# Substitutions in a nanobody against a DUF5753 protein

The target is a bacterial protein containing a DUF5753 domain, and the sequence here may cover just one domain of it.

Target sequence: MVQMVIDGDTLHLRMRGIDQILALRSELSVPLAHIRAVTIRPTEAHSWFHGLRFGTNLPGVVTAGTFLTGDGLVFWDVHDPDKTIALDIEHEFYKRVIVEVEGSPEDAAAQIDAARETVLRRS

Starting nanobody: QVQLVESGGGLVQAGDSLRLSCAASGLTDSDYIMGWFRQAPGREREFVASISWSTGKAYGTDSVKGRFAISRDNAKNTMYLQMNSLKPEDTAVYYCAAKRYYNSPGQYPYWGQGTQVTVSS

Predicted starting complex, target first:
């Protein structure tokens, strides 16, 4: 689970508790201009038992980390797949970011959308 | 098909209040972001405010912060924009728009026809 913070033109995803250890980082920062799409409850979040199981098979262990896929690097931090968003990203190290958010995924998506509309001007 | 119809525009004096309505039809679920945009003559269309249709949580631009409030009525599938302390610079055509959460940020595929708001000094 990450805390979302928007600071100017940048989205910050701050890891909390043990997720900082599992992800080997405390924060992921993405320029709002580099976010191509936001999806709520992405299919990957519900299929993590099916094809995205990595590391140890420990009961109650939080899934966080970096995955290499055919389409590029994916950042993952999911405990509850019903609270997830996916960010499709350009011009960054990660091509896709799939994270559980503190509030509702609907509110997270709306916040990101409004922030882009507010700070980036459409031509 | 999602269809959006604005109403409530008109001519008012500076300092007045006005409430715009956006009647939405064809929403198959609540997985939408609904927004208000405005376009003054000779200017590009700008974002005013948006609301998460499923939760009712609202977001707005700084230029209208504290003066405009967006809300919704799920029973009527209607979004509102309450505009208080209107200024001549608020004069514009106001549009409601809708997008699904999975669309790109800033891409609204559904738009209303617009309603004119004119604020005289």
């Amino acid at each position: 689970m990450v805390q979302m913070v928007i600071d100017g033109d940048t989205l910050h995803l701050r890891m909390r508790g043990i997720d900082q250890i599992l992800a080997l980082r405390s924060e992921l920062s993405v320029p709002l201009a580099h976010i191509r799409a936001v999806t709520i409850r992405p299919t990957e979040a519900h299929s993590w038992f099916h094809g995205l199981r990595f590391g140890t098979n420990l009961p109650g262990v939080v899934t966080a980390g970096t995955f290499l896929t055919g389409d590029g690097l994916v950042f993952w931090d999911v405990h509850d797949p019903d609270k997830t968003i996916a960010l499709d990203i350009e011009h960054e190290f990660y091509k896709r970011v799939i994270v559980e958010v503190e509030g509702s995924p609907e509110d997270a998506a709306a916040q990101i959308d409004a922030a882009r509309e507010t700070v980036l001007r459409r031509s | 098909q999602v269809q959006l119809v604005e109403s409530g525009g008109g001519l008012v004096q500076a300092g007045d209040s006005l409430r715009l309505s956006c009647a939405a039809s064809g929403l198959t679920d609540s997985d939408y972001i609904m927004g208000w945009f405005r376009q003054a003559p000779g200017r590009e269309r700008e974002f005013v405010a948006s609301i998460s249709w499923s939760t009712g949580k609202a977001y707005g631009t700084d230029s209208v912060k504290g003066r405009f409030a967006i809300s919704r009525d799920n029973a009527k599938n209607t979004m509102y924009l309450q505009m208080n302390s209107l200024k001549p610079e608020d004069t514009a055509v106001y549009y409601c728009a809708a997008k699904r959460y999975y669309n790109s940020p800033g891409q609204y595929p559904y738009w209303g026809q617009g309603t004119q708001v004119t604020v005289s000094s």

The site combines a helical stretch of the target, from E106 to R121, with neighboring strand residues R36 to I40 and D88. The helix carries the acidic side chains E106, D107, D113 and E117, interspersed with the small alanines A109, A110 and A114.

Every structure and outcome here is computed, and none has been tested experimentally. Each candidate is compared with the baseline, the best design up to that point. Substitutions always refer to the nanobody, and both chains are numbered sequentially, without an antibody numbering scheme.

1. What do S52A and Y59W in CDR2 do together with Y102R in CDR3? Prediction: the candidate is expected to be a stronger binder, and it becomes the baseline. Y59 hydrogen-bonded to the backbone of target D107. W59 gives up that bond but lies against D107 as well as A110, Q111 and A114, a surface that plausibly suits a broad ring. A52 stays peripheral, and R102 loses the tyrosine's faint contact with the target strand. No single substitution can take the credit.

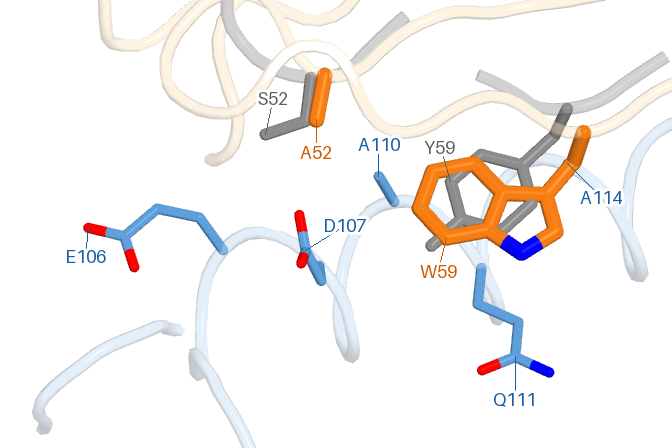
Y59W and S52A near target E106, D107, A110, Q111 and A114, with old side chains gray, new ones orange and target residues blue. Only one of the repeated predictions is pictured each time, with dashes for its possible hydrogen bonds; some don't hold up in repeat predictions, and the text doesn't count them.

2. How does S50A in CDR2 fare with Y101S and P105D in CDR3? Prediction: the set is computed to be strongly unfavorable. Y101 rested on target I40, E106, A109 and A110 and hydrogen-bonded to the E106 backbone. The nanobody now docks differently, with the S101 backbone bonding to target K83 and D105 near H79. Position 50 hardly touched the target, so the lost ring is a likelier cause.

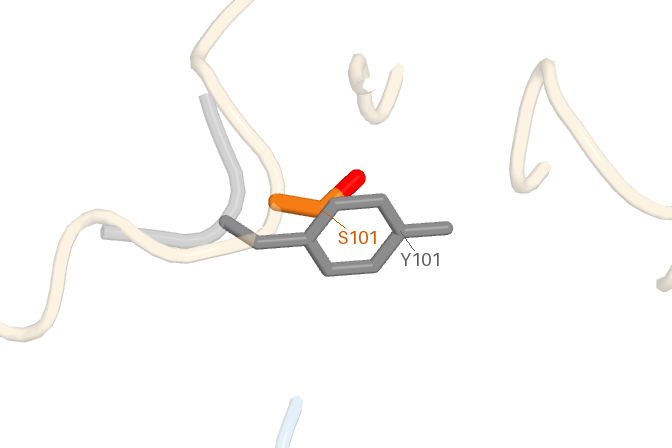
Y101S, with the previous nanobody overlaid on the candidate's pose.

3. What follows from W59Y and P105H? Prediction: binding is expected to be about the same, and the baseline stays. Y59 covers target A110, Q111 and A114 but no longer D107. H105 gives up proline's packing against target A37 and R116, while the nanobody's G106 backbone gains hydrogen bonds to R36 and R116. The gains and losses may cancel.

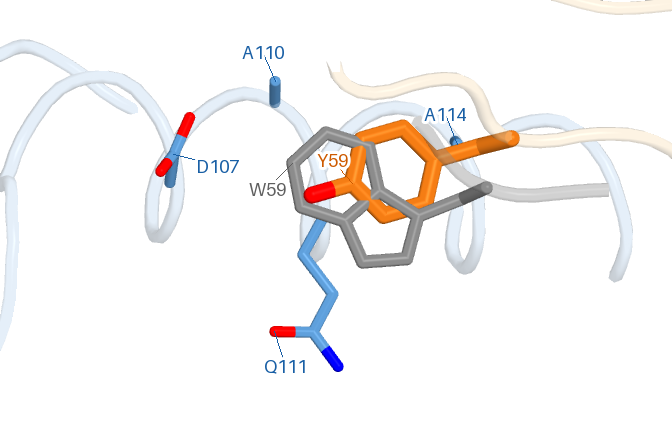
W59Y beside target D107, A110, Q111 and A114.

4. What about S54E in CDR2 with Y108R in CDR3? Prediction: a much weaker binder is expected, with no reliable docking. Y108 hydrogen-bonded to target D113 and lay against E117, an arrangement arginine may not reproduce despite its complementary charge. E54 also puts a negative charge near target E106.

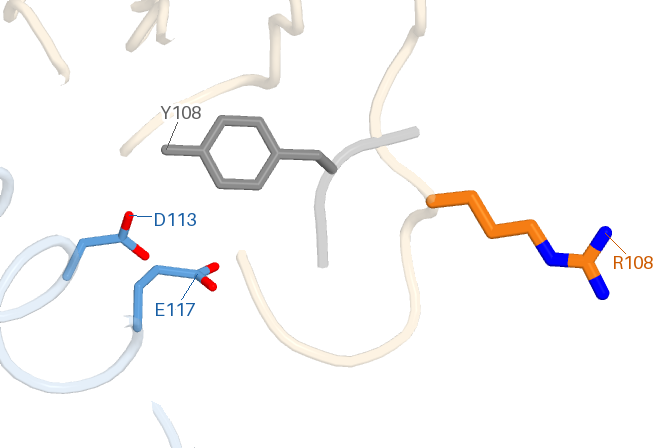
Y108R overlaid on the baseline pose, with target D113 and E117.

5. What happens with S104A and P105D in CDR3? Prediction: the pair is computed to be favorable and is carried into the new baseline. A104 brushes target R36, A37, T39 and D88, where serine brushed only R36. D105 trades proline's packing for light contact with R36 and A37. The nanobody's K99 loses its packing on target D113 but keeps the salt bridge, and R102 approaches the like-charged target R41. These contacts do not explain the gain well.

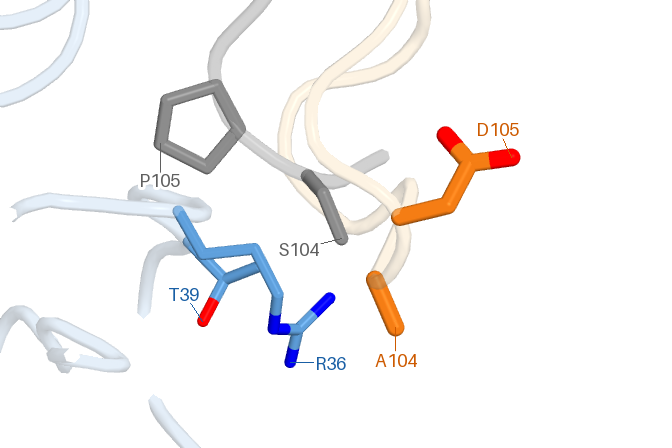
P105D and S104A near target R36 and T39, with the previous nanobody overlaid on the candidate's pose.

6. Where do R102Y, N103L and D105P take CDR3? Prediction: this candidate is expected to be a far weaker binder. Y102 removes the like-charge pairing with target R41, L103 grazes D113, and P105 sits against R116 and E117. Framework E46 even gains a salt bridge to target R121. However, Y101 loses its hydrogen bond to the target E106 backbone, suggesting a costly shift of the loop.

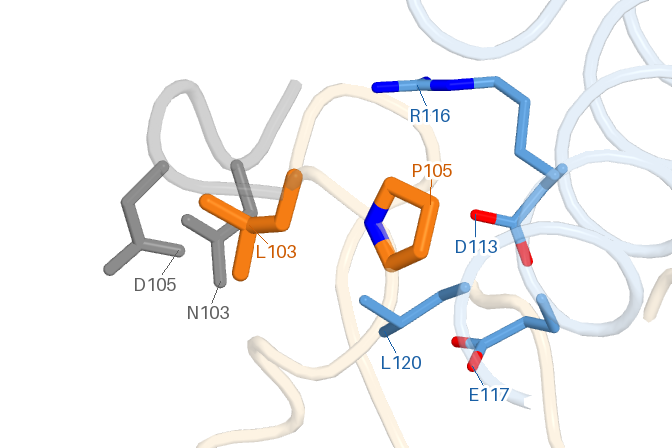
D105P and N103L near target D113, R116, E117 and L120, with the previous nanobody overlaid on the candidate's pose.

7. What is the effect of A52H and A104Y? Prediction: they are computed to be highly unfavorable, leaving the binding mode uncertain. A52 lightly touched the target helix at D107 and A110, and A104 lightly touched the strands. Rings may crowd spaces that a methyl group fits.

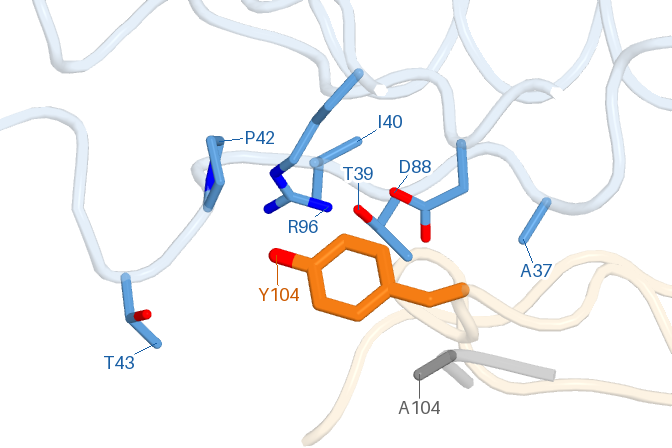
A104Y overlaid on the baseline pose, near target A37, T39, I40 and D88.

8. How do I33W in CDR1 and K57R in CDR2 compare with the baseline? Prediction: a far weaker binder is expected, and no dependable complex emerges. I33 fitted against target A110 and D113, and K57 against D107. Arginine preserves the charge, so the bulk of tryptophan is the more natural suspect.

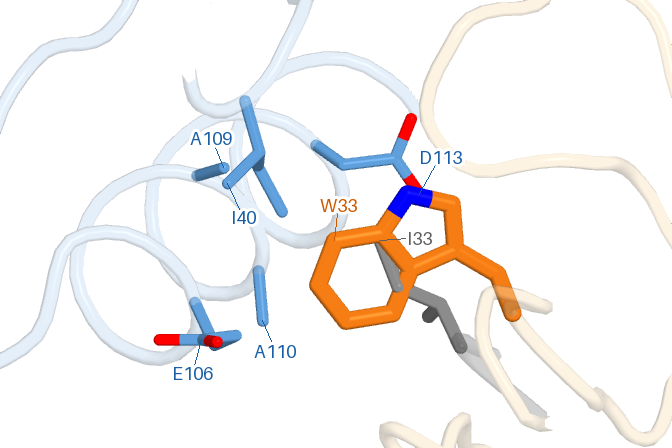
I33W near target I40, E106, A109, A110 and D113.

9. What do S54P and T55G do in CDR2? Prediction: the pair is computed to be very unfavorable, with no trustworthy pose. Glycine removes the T55 side chain that touched and hydrogen-bonded to target D107. S54 only grazed target E106, but a rigid proline beside a flexible glycine could reshape the loop.

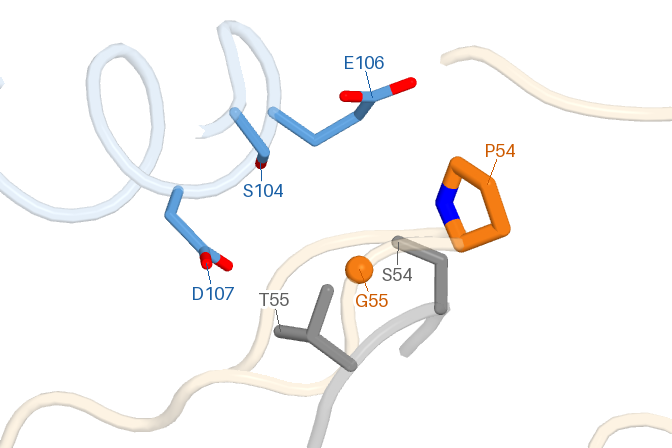
T55G and S54P near target S104, E106 and D107.

10. What comes of W59Q, Y101I and Y108N? Prediction: the candidate is expected to be a much weaker binder and cannot be placed with confidence. The original rings covered the target helix from E106 to E117. Their smaller replacements probably cannot supply the same surface and hydrogen bonds.

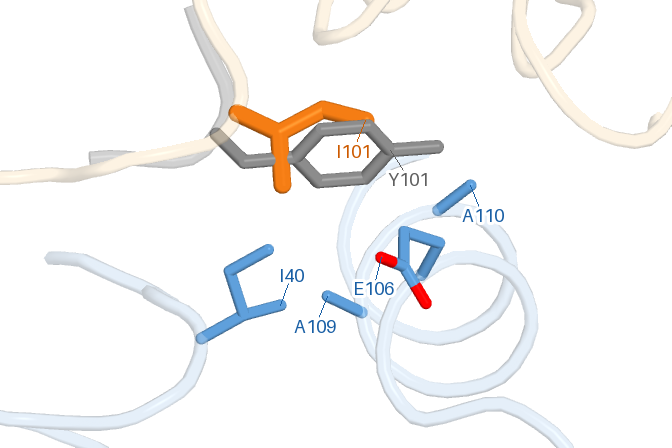
Y101I overlaid on the baseline pose, with target I40, E106, A109 and A110.

11. And Y101G with Y108G? Prediction: this is computed to be strongly unfavorable, again without a reliable pose. Glycines remove both the ring spanning target I40 and the helix and the ring at D113 and E117. They probably loosen CDR3 as well.

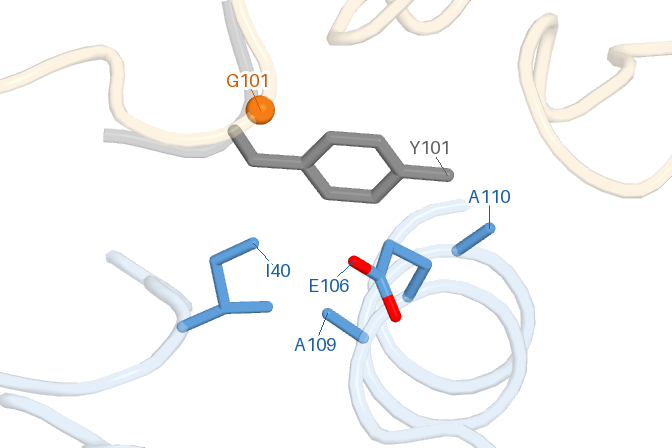
Y101G overlaid on the baseline pose, near target I40, E106, A109 and A110.

12. How does K57T fare with Y108S? Prediction: a much weaker binder is expected, its docking unresolved. Threonine lacks the length and charge K57 offered target D107. Serine keeps a hydroxyl, but is probably too short to reach target D113 as Y108 did.

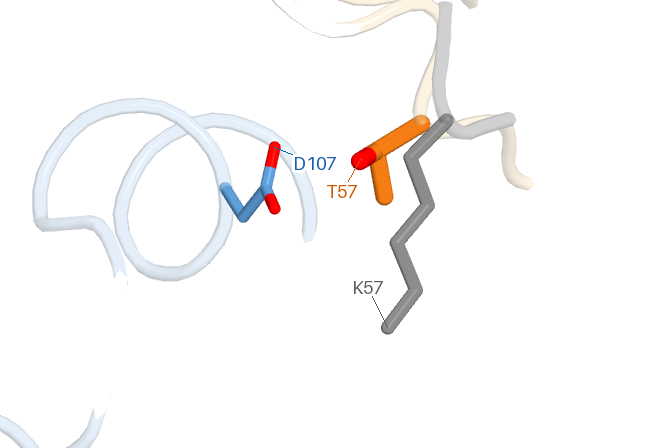
K57T overlaid on the baseline pose, beside target D107.

13. What results from A52N, R102Y and A104S? Prediction: the combination is computed to be highly unfavorable. N52 gains a hydrogen bond to target D107, while Y102 and S104 only skim the strand. Y101 loses its packing on target A109 and its bond to the E106 backbone, which may outweigh the new bond.

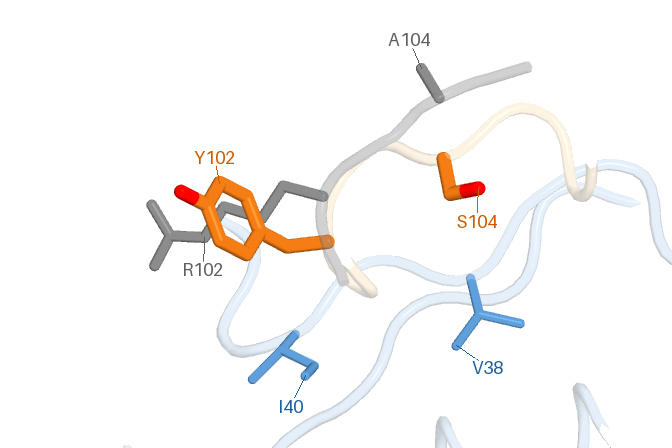
A104S and R102Y near target V38 and I40, with the previous nanobody overlaid on the candidate's pose.

14. What happens with T55R, A104Y and G106W? Prediction: this is expected to be a far weaker binder. R55 replaces threonine's hydrogen bond to target D107 with a salt bridge, and Y104 rests on A37. W106 reaches target I35, R36 and R116, where glycine made only slight contacts, and framework E46 pairs with R121. Yet Y101 again loses its bond to the target E106 backbone, so the added bulk may displace CDR3.

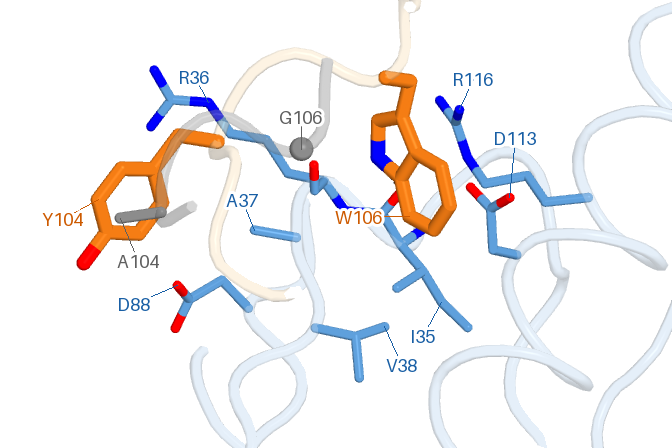
G106W and A104Y near target I35, R36, A37, D88 and R116.

15. What about K57R with R102M? Prediction: the pair is computed to be very unfavorable. R57 adds a salt bridge to target D107, and M102 leaves R41 without finding a stable partner. Y108 stops packing against target E117, though the contacts hardly explain so large a drop. Since R57 can dock here, I33W looks more responsible for the unresolved pose of candidate 8.

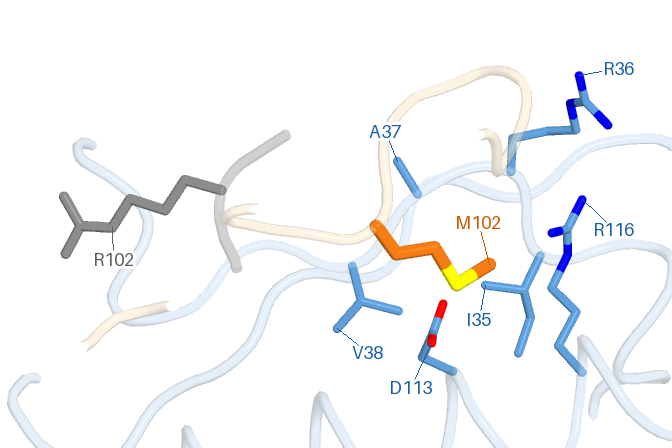
R102M near target R36, A37, V38, D113 and R116, with the previous nanobody overlaid on the candidate's pose.

16. What do S54N, W59R and Y101G produce? Prediction: a much weaker binder is expected, with no convincing placement. S54 was peripheral, but W59 covered target A110 and A114, which offer arginine no charged partner. Losing that ring along with Y101 probably strips away too much packing.

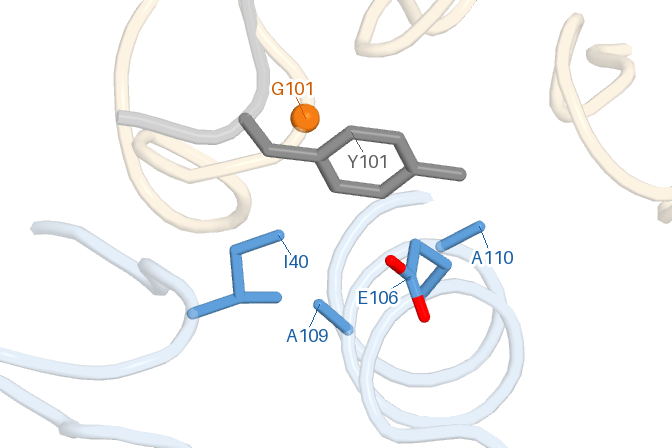
Y101G overlaid on the baseline pose, beside target I40, E106, A109 and A110.

17. How do K99I and Y101R affect CDR3? Prediction: they are computed to be strongly unfavorable, and docking is uncertain. Isoleucine cannot keep the K99 salt bridge to target D113. Arginine might complement target E106, but seems a poor match for the nonpolar I40 and A109 that Y101 covered.

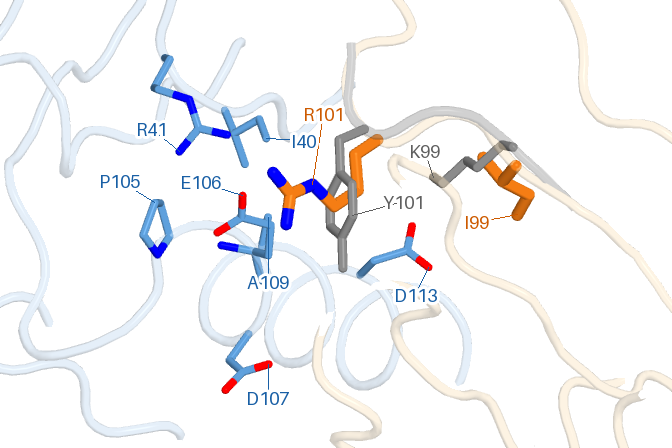
Y101R and K99I overlaid on the baseline pose, near target I40, E106, A109 and D113.

18. What follows from T55N and A104E? Prediction: the candidate is expected to be a far weaker binder, without a dependable pose. Asparagine may miss threonine's hydrogen-bond geometry with target D107. Glutamate adds bulk and negative charge where A104 sat near target D88.

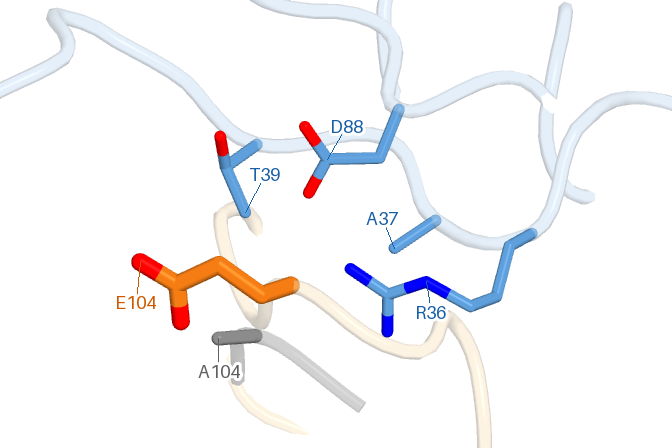
A104E overlaid on the baseline pose, near target R36, A37, T39 and D88.

The best design overall is candidate 5, carrying S52A, Y59W, Y102R, S104A and P105D. It is expected to be a much stronger binder than the starting nanobody, and its interface is modelled with confidence.

Final nanobody: QVQLVESGGGLVQAGDSLRLSCAASGLTDSDYIMGWFRQAPGREREFVASIAWSTGKAWGTDSVKGRFAISRDNAKNTMYLQMNSLKPEDTAVYYCAAKRYRNADGQYPYWGQGTQVTVSS

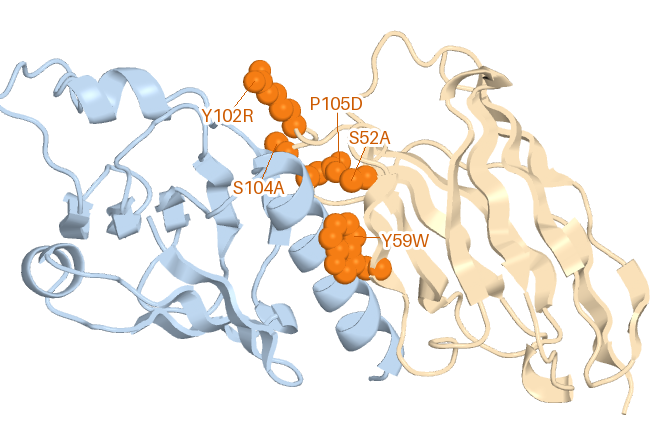
The final complex, with the target pale blue, the nanobody pale orange and substituted side chains as orange spheres.

For this target, the predictions favor aromatic rings laid along the helix. That means tryptophan, or possibly tyrosine, at nanobody position 59 over target A110 and A114, Y101 between target I40 and E106, and Y108 at target D113 and E117. The nanobody's I33 and framework F37 and F47 complete the packing. The helix's acids are met by the nanobody's T55 hydroxyl and K57 at D107, and by K99 at D113.

The predictions also favor small residues at nanobody positions 52 and 104, and keeping R102 despite its nearness to target R41. They argue against removing the rings, adding bulk at positions 33, 52 or 104, and gaining new contacts at the expense of those made by Y101 or Y108. Because every candidate changes several residues, these preferences are inferences from combinations.